# Mutations in a minibinder against a calcineurin-like phosphoesterase

The target was a calcineurin-like phosphoesterase domain-containing protein from Lactobacillaceae, and the sequence used may represent one domain of it.

Target sequence: MEFFTADMHFFHAELLKSEHFSPRPFQDLASEHAALIERWNNRVKPSDTVYHLGDFAMLNGIKPPKHAFELVFQVLMQLNGHIVLVKGNHDSRDLFKFLMQHNPDLADGRSKFTFSDVGLIVKAHHHQFFLTHYPLILGPSKSSINLHGHIHHDQVPLASNLNVGIDSADFEYLPESQRPVWGTPLNLDEIDTLIQSKQAVLTKV

The site considered here comprised two helical stretches and nearby loops, where hydrophobic side chains lay among polar and charged ones. The binder was a minibinder of 71 residues.

Starting design: RRVILRERDGYRQLVAIEADGSDDDPGQVLWTAPAPLTDDTIENMFLLLDYFASEGYDTDEARRALRELQQ

Backbone model:
Amino acid sequence: MEFFTADMHFFHAELLKSEHFSPRPFQDLASEHAALIERWNNRVKPSDTVYHLGDFAMLNGIKPPKHAFELVFQVLMQLNGHIVLVKGNHDSRDLFKFLMQHNPDLADGRSKFTFSDVGLIVKAHHHQFFLTHYPLILGPSKSSINLHGHIHHDQVPLASNLNVGIDSADFEYLPESQRPVWGTPLNLDEIDTLIQSKQAVLTKV
Amino acid sequence: RRVILRERDGYRQLVAIEADGSDDDPGQVLWTAPAPLTDDTIENMFLLLDYFASEGYDTDEARRALRELQQ
Repeated sequence: MEFFTADMHFFHAELLKSEHFSPRPFQDLASEHAALIERWNNRVKPSDTVYHLGDFAMLNGIKPPKHAFELVFQVLMQLNGHIVLVKGNHDSRDLFKFLMQHNPDLADGRSKFTFSDVGLIVKAHHHQFFLTHYPLILGPSKSSINLHGHIHHDQVPLASNLNVGIDSADFEYLPESQRPVWGTPLNLDEIDTLIQSKQAVLTKV
Repeated sequence: RRVILRERDGYRQLVAIEADGSDDDPGQVLWTAPAPLTDDTIENMFLLLDYFASEGYDTDEARRALRELQQ
């Protein structure tokens, strides 16, 4: 099964104080990380694939750099599934090099991590999904959708764009009872429902 | 440093502590998972321990504890 998420921002203490842009209503980083890991693993099985669309961690102020990279590696090893990492603006090149050098093989023969600096295309459910960290304007199309992160509790007001970041404002297009638990990756059925709900709202306005 | 498997309140933790430290030392928590650990979680814990062993940590205690859970 395939899942989509972005902007986990592990180790980003400043977000614990954020009220609107990227609210993290937890007492401390340890409780936030535990919740994020648990909620990911409640949805994602070891055989599944997750596309994480950038800004997995914020490592500013953690020294030396190798220690910071080990902390990210420890978190990633706790997350179920094969993880496709798209590079965000906070994901350093040196972090990705470290993870490439410490990329274990899973029991099914896949490497734990796959990396992309720019993005990738996934075809599923009658859509061509453009997976990027930054929002990408594709022009009018019902079959081409940009899944992205970066803008946190904000949106691109186009039905062809979907913010899959864990703080996304796009979840507000769903009835509250259908909204994902905060921090959980979205499956393809949830992506389809959200696209349809967003499109319906935007065409009425 | 050495790595142990600690149990607390329905969770299992991999913890790095000083070689001469007590098993109760806070240490550095490397992993927390609900008990009982799944086979997949145990396999991934071994992969993490392989990394820390290559970095000079004594992982023998944690490895023994995990093998006992697999029996």

All structures and changes in binding described below were computed by modelling each complex, and none was measured. Each variant was made from, and compared with, the best design up to that point, called the current lead. The starting design was the first lead, although it could not be placed on the target with confidence.

## The binder's first helix and third strand

The first mutation was L47D, which was predicted to hurt binding to the target. It replaced a hydrophobic leucine in the binder's first helix with a short, negatively charged aspartate. Aspartate is costly to bury and generally suits helices poorly, but neither design had a reliable position on the target, so no contact could account for the difference. Leu47 was retained.

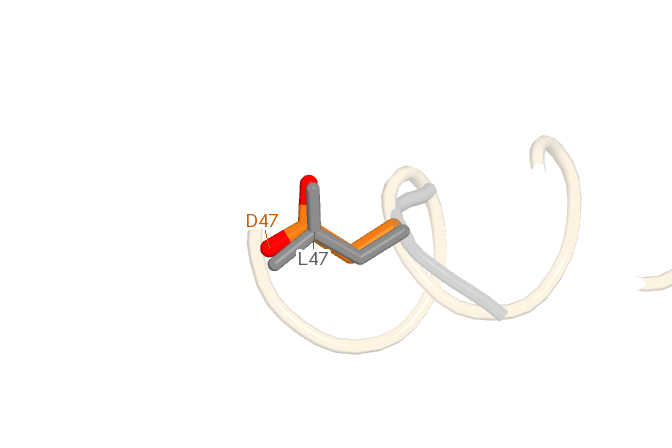
Close-up of L47D with the binders superimposed, the old side chain in gray and the new one in orange, and no target residue (blue in these views) near enough to be drawn. In every panel, a dashed line is a polar contact in that particular model; a bond that most other predictions lack is treated as absent in the text.

With W31N, the modelled binder appeared to bind the target less tightly. The mutation exchanged a large aromatic side chain in the third strand for a small polar amide, which offers much less surface for packing. The binding geometry was uncertain both before and after, leaving the cause unresolved, and the mutation was dropped.

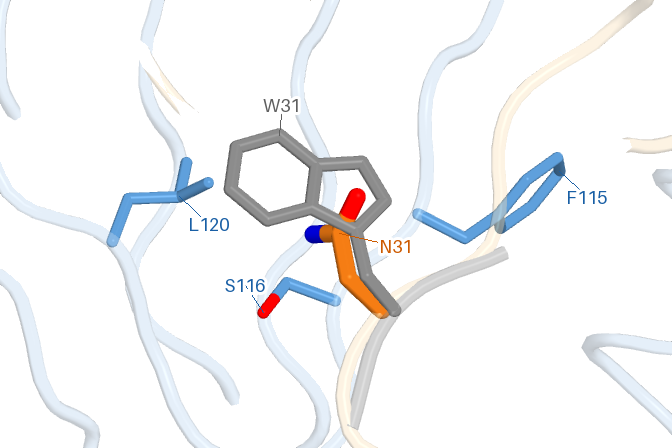
W31N with the binders superimposed, shown with target residues Phe115, Ser116 and Leu120.

The variant carrying L30E and F52R showed a computed loss in affinity. Two hydrophobic binder residues, Leu30 in the third strand and Phe52 in the first helix, became charged at once. No dependable complex emerged, and the loss could not be assigned to either mutation. Neither was kept.

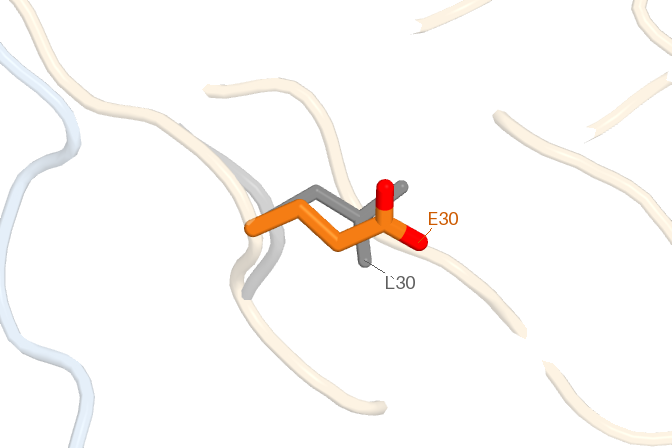
L30E with the binders superimposed and no target residue close enough to be drawn.

On its own, F52M lowered predicted binding. Methionine kept this helix position hydrophobic but replaced a rigid ring with a flexible chain. The ring's shape may have mattered, although the binder's placement remained too uncertain to support a specific explanation. Phe52 stayed.

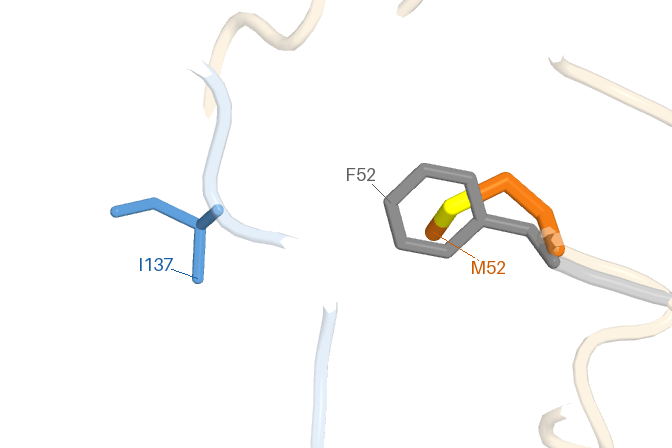
F52M with the binders superimposed, shown with target residue Ile137.

For L30Q together with F52S, the computed effect on binding was unfavorable. The same strand and helix positions that had earlier received charges now received neutral polar side chains. Both pairs removed hydrophobic surface, a possible common cause, but again there were no trustworthy contacts to compare. The starting design remained the current lead.

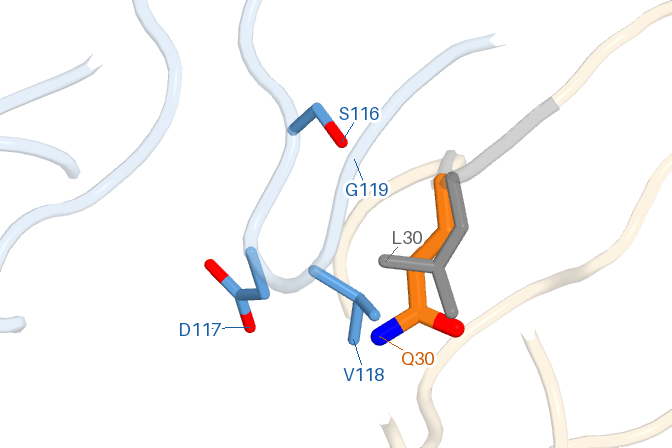
L30Q with the binders superimposed, shown with target residues Ser116, Asp117, Val118 and Gly119.

## Binder position 31 and accompanying helix positions

The next mutation, W31Y, was predicted to help binding greatly. Whereas the tryptophan design had no settled position on the target, the tyrosine variant adopted a defined one. Binder Tyr31, in the third strand, packed against Met77 and Gln78 in a target helix and formed a hydrogen bond to the backbone of Met77.

Tyrosine is smaller than tryptophan but still presents a flat aromatic face, which probably fitted better against the methionine and glutamine side chains. Its hydroxyl can also donate a hydrogen bond to a backbone carbonyl. In this complex the binder's first helix reached the target as well, with Leu47 against target Met77 and Pro104, and Phe52 against target Gln74. W31Y was carried forward as the current lead.

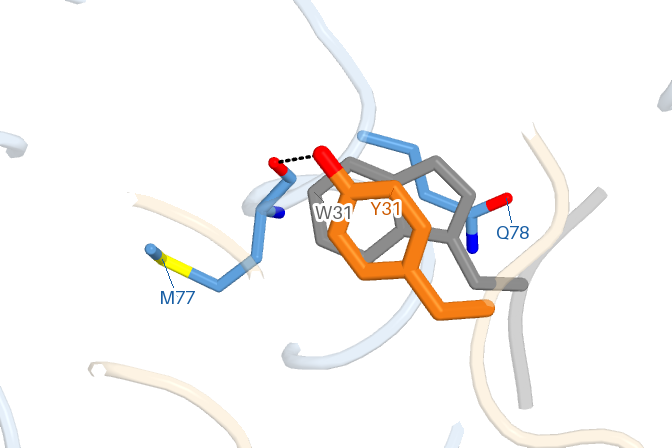
W31Y, shown with target residues Met77 and Gln78.

With Y31F, the binder was predicted to hold the target far less tightly. Phenylalanine preserved the ring and removed only the hydroxyl. Tyr31 had packed against target Met77 and Gln78 and bonded to the Met77 backbone, whereas the Phe31 variant could not be placed reliably. This suggested that the current lead depended on that hydrogen bond to fix its position. Tyr31 was retained.

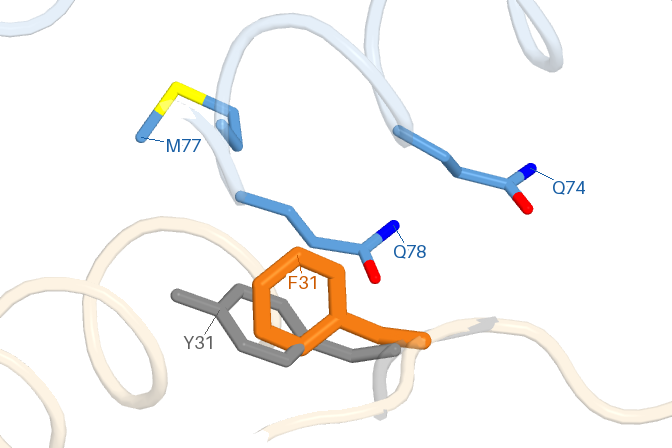
Y31F with the binders superimposed, shown with target residues Gln74, Met77 and Gln78.

The variant combining Y31F and F52Y showed a large loss in predicted affinity. In effect, a hydroxyl was taken from the strand residue facing target Met77 and added to the helix residue facing target Gln74, and the defined binding geometry disappeared. Because Y31F alone had already caused a large loss, the result showed only that F52Y did not compensate. Both mutations were discarded.

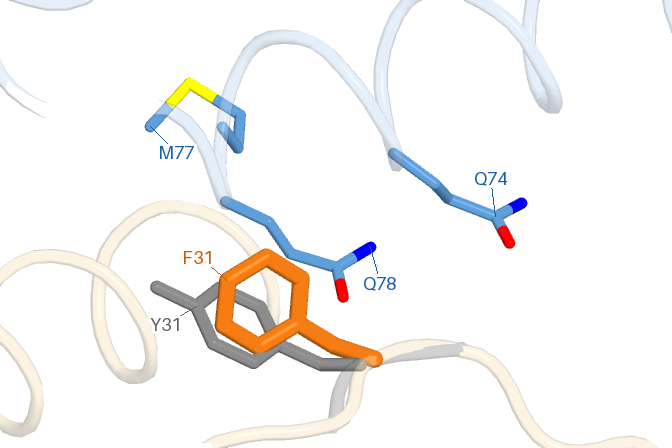
Y31F from the Y31F and F52Y variant, superimposed on the current lead, with target residues Gln74, Met77 and Gln78.

Pairing Y31F with L47R sharply lowered computed binding. Besides removing the hydroxyl from binder position 31, this variant put a long, charged arginine where Leu47 had rested against target Met77 and Pro104. No reliable complex remained. Arginine seemed a poor match for those nonpolar partners, but its effect could not be separated from that of Y31F here. The current lead was unchanged.

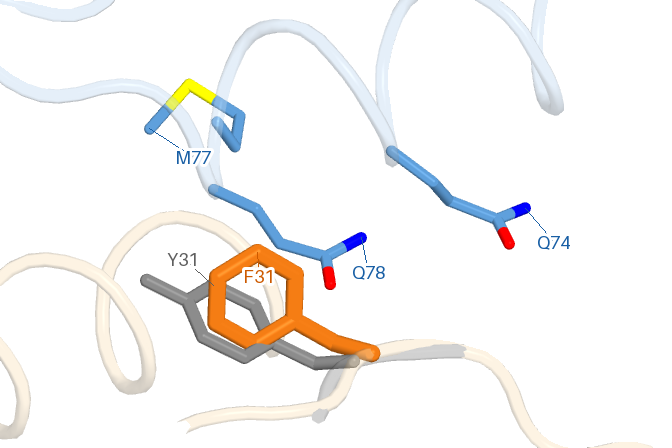
Y31F from the Y31F and L47R variant, superimposed on the current lead, with target residues Gln74, Met77 and Gln78.

## Positions 46, 47 and 52 of the binder's first helix

For F46A, the predicted effect on binding was strongly unfavorable. Binder Phe46 had made no consistent contact with the target, yet cutting it back to a methyl group left the binder without a dependable placement. Direct contacts did not explain this. The ring may have supported the binder's own fold, holding the helix so that the neighboring Leu47 could reach the target. Phe46 was kept.

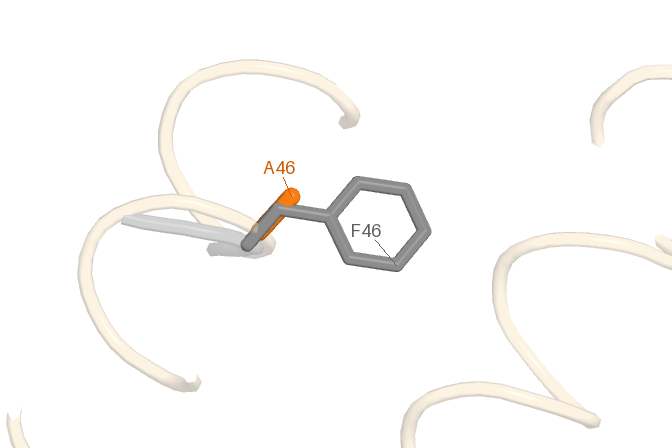
F46A with the binders superimposed and no target residue near enough to be shown.

L47R was then examined alone and was predicted to hurt binding severely. The leucine had bridged Met77 in a target helix and Pro104 in a target loop, and with arginine the complex was no longer well defined. Burying a charge between two nonpolar residues would require shedding water with little in return, so the position probably needed a hydrophobic side chain. The earlier loss with aspartate was consistent with this reading. Leu47 stayed.

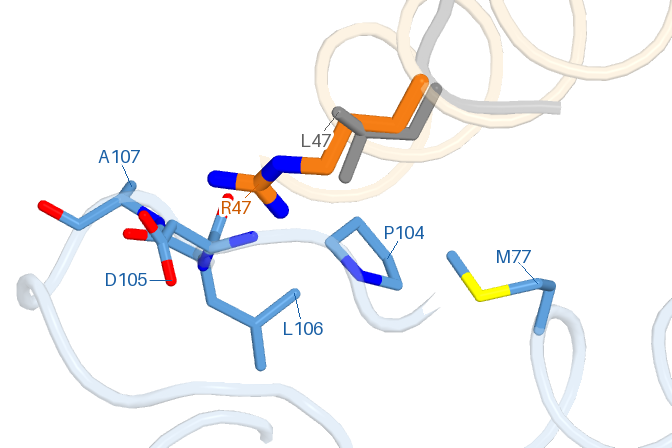
L47R with the binders superimposed, shown with target residues Met77, Pro104, Asp105, Leu106 and Ala107.

With F46A and L47R together, the modelled binder appeared to bind far less tightly. The variant lacked both the ring at position 46, which had no stable target partner, and the leucine that had met target Met77 and Pro104. Its position on the target was uncertain. Each mutation had been damaging alone, and neither rescued the other, so the pair was dropped.

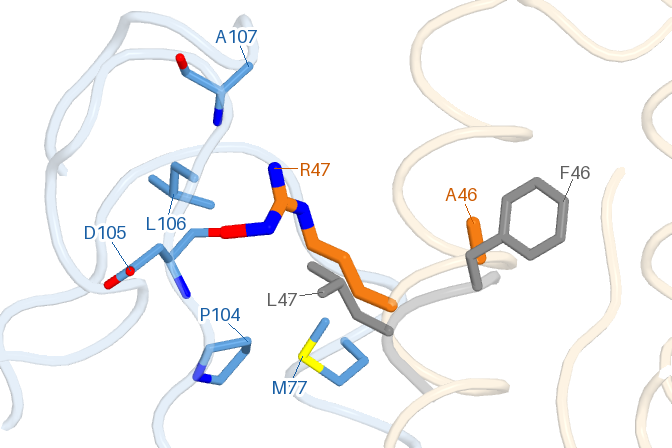
L47R and F46A, shown with target residues Met77, Pro104, Asp105, Leu106 and Ala107.

Variant F52Y, assessed against the target, showed a large computed loss in affinity. Binder Phe52 had packed against target Gln74, and adding a single hydroxyl was enough to unsettle the modelled complex. The longer, more polar side chain may have lacked room or a hydrogen-bonding partner, although the contacts did not establish this. Together with the earlier methionine result, the loss suggested a fairly specific preference for phenylalanine, which was retained.

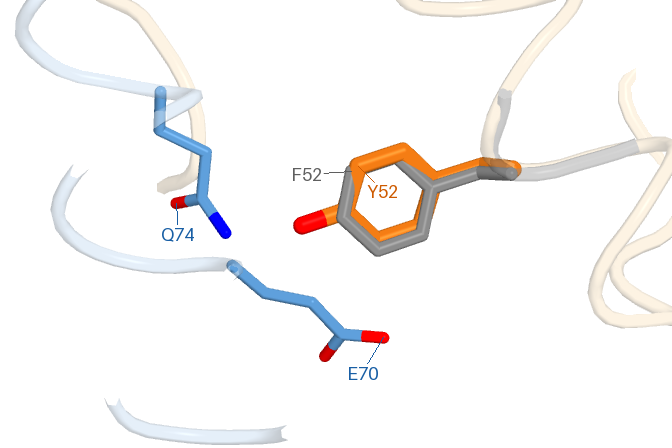
F52Y with the binders superimposed, shown with target residues Glu70 and Gln74.

## Strand and helix positions in and around the interface

In combination, Y31I and F52N greatly lowered predicted binding. The binder lost the aromatic ring that had lain against target Met77 and Gln78, its hydroxyl, and the ring that had lain against target Gln74. The variant had no clear binding geometry. Isoleucine and asparagine probably could not reproduce those broad contacts, but the share of each in the loss was unknown. Neither was carried forward.

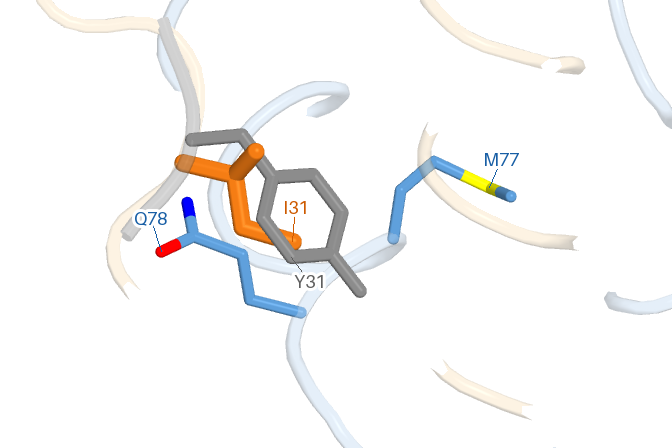
Y31I with the binders superimposed, shown with target residues Met77 and Gln78.

For N44V with F52S, the modelled effect on binding was strongly unfavorable. Both positions lay in the binder's first helix, where Asn44 had only grazed target Met77 and Phe52 had packed against target Gln74. Valine removed a polar amide and introduced a branched side chain of a kind that helices tend to disfavor, while serine removed the ring. Either could have contributed to the loss of a reliable complex, and the current lead stood.

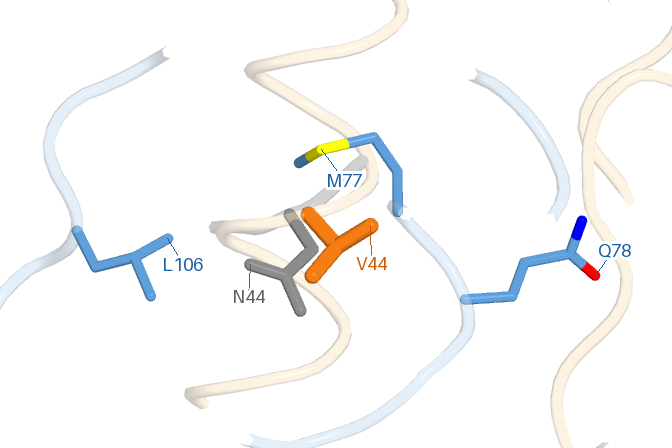
N44V with the binders superimposed, shown with target residues Met77, Gln78 and Leu106.

Another variant joined Y31V to L47D and was predicted to hurt binding greatly. Binder Tyr31 and Leu47 had both contacted target Met77, one from the strand and one from the helix. Valine offered neither a ring nor a hydroxyl, and aspartate brought a charge to a nonpolar contact. The binder could no longer be positioned with confidence, plausibly because packing around Met77 was disrupted, although the two effects were not separated. Both mutations were dropped.

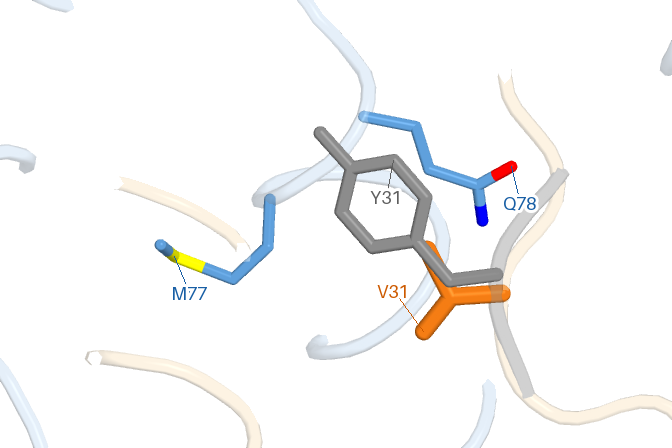
Y31V with the binders superimposed, shown with target residues Met77 and Gln78.

With E7R, the binder was computed to bind the target far less tightly. Glu7, in the binder's first strand, had no persistent target contact, yet reversing its charge left the complex poorly defined. The interface contacts offered no explanation, though altered charge interactions within the binder were one possibility. Glu7 was retained.

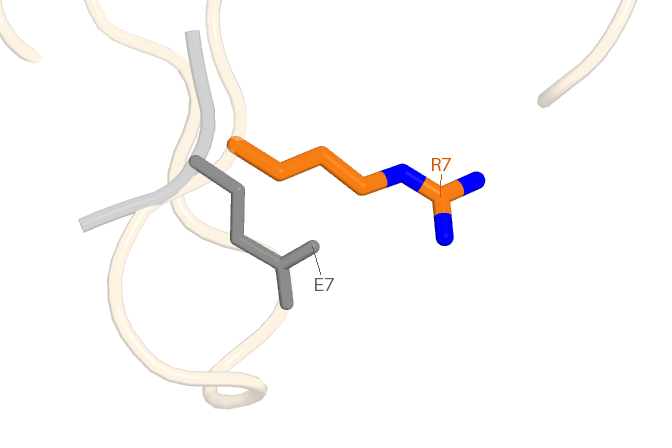
E7R with the binders superimposed and no target residue close enough to be drawn.

The variant carrying Y31F and D40T showed a gain in predicted affinity. Binder Phe31 still packed against target Met77 and Gln78, without the hydrogen bond that tyrosine had made. In the first helix, Thr40 packed against target Pro46, as Asp40 had. Meanwhile the unchanged binder residue Asn44 gained a hydrogen bond to the backbone of target Met77.

Since Y31F alone had been strongly unfavorable, D40T made the difference in the presence of Phe31. Its effect alongside Tyr31 was not tested. Threonine is uncharged and carries a methyl group, so it may have suited the proline ring better and allowed the helix to settle with Asn44 in reach of Met77. On this reading, a bond to the Met77 backbone remained useful but did not have to come from position 31. Both mutations were carried forward.

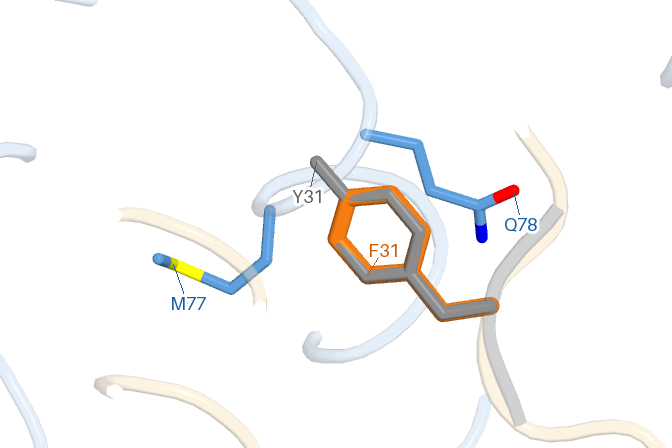
Y31F from the Y31F and D40T variant, shown with target residues Met77 and Gln78.

## The interface as a whole

The best design overall was the variant with Phe31 and Thr40, which differed from the start by W31F and D40T. Its predicted binding was far better than that of the starting design, and its interface was modelled with confidence.

Final design: RRVILRERDGYRQLVAIEADGSDDDPGQVLFTAPAPLTDTTIENMFLLLDYFASEGYDTDEARRALRELQQ

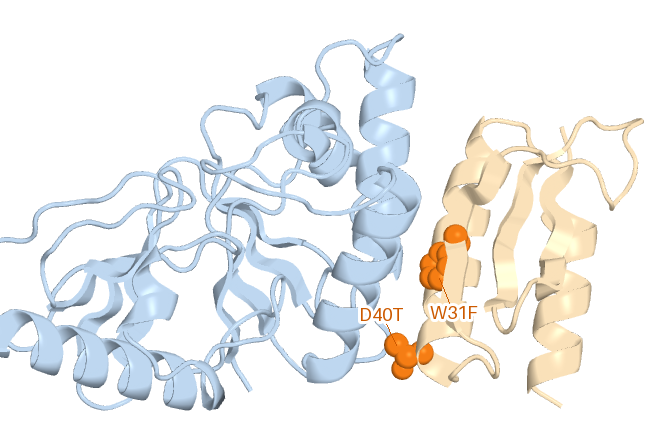
The whole final complex, with the target in pale blue, the binder in pale orange and the side chains changed by W31F and D40T as orange spheres.

In the binder's third strand, Leu30 lay against target Gln74, Phe31 met Met77 and Gln78, and Thr32 made a backbone hydrogen bond to Gln78. In the first helix, Thr40 contacted target Pro46, Asn44 packed against Met77 and bonded to its backbone, Leu47 bridged Met77 and Pro104, and Leu48 met Phe73, Gln74 and Met77.

Further along that helix, binder Tyr51 hydrogen-bonded to target Glu70 and packed against Glu70, Phe73, Phe98 and His102, while binder Phe52 rested on target Gln74. Binder Glu55 formed a salt bridge with target Lys66 but also sat near the like charge of target Glu70. Binder positions 32, 48, 51 and 55 were never mutated, so their roles were inferred from the modelled structure alone.

Overall, the predictions favored a binder that surrounded target Met77 with hydrophobic side chains and made a hydrogen bond to its backbone. The best arrangement had a single aromatic ring at position 31, with phenylalanine accompanied by Thr40 and the amide of Asn44, whereas tyrosine was preferred when position 40 was aspartate. The predictions also favored leucine at 47, phenylalanine at 52, and keeping Phe46 and Glu7 despite their lack of lasting target contacts. They disfavored tryptophan or the tested nonaromatic residues at 31, a charge at 47, and every replacement tried at 30 and 52, although several of these mutations were seen only in pairs.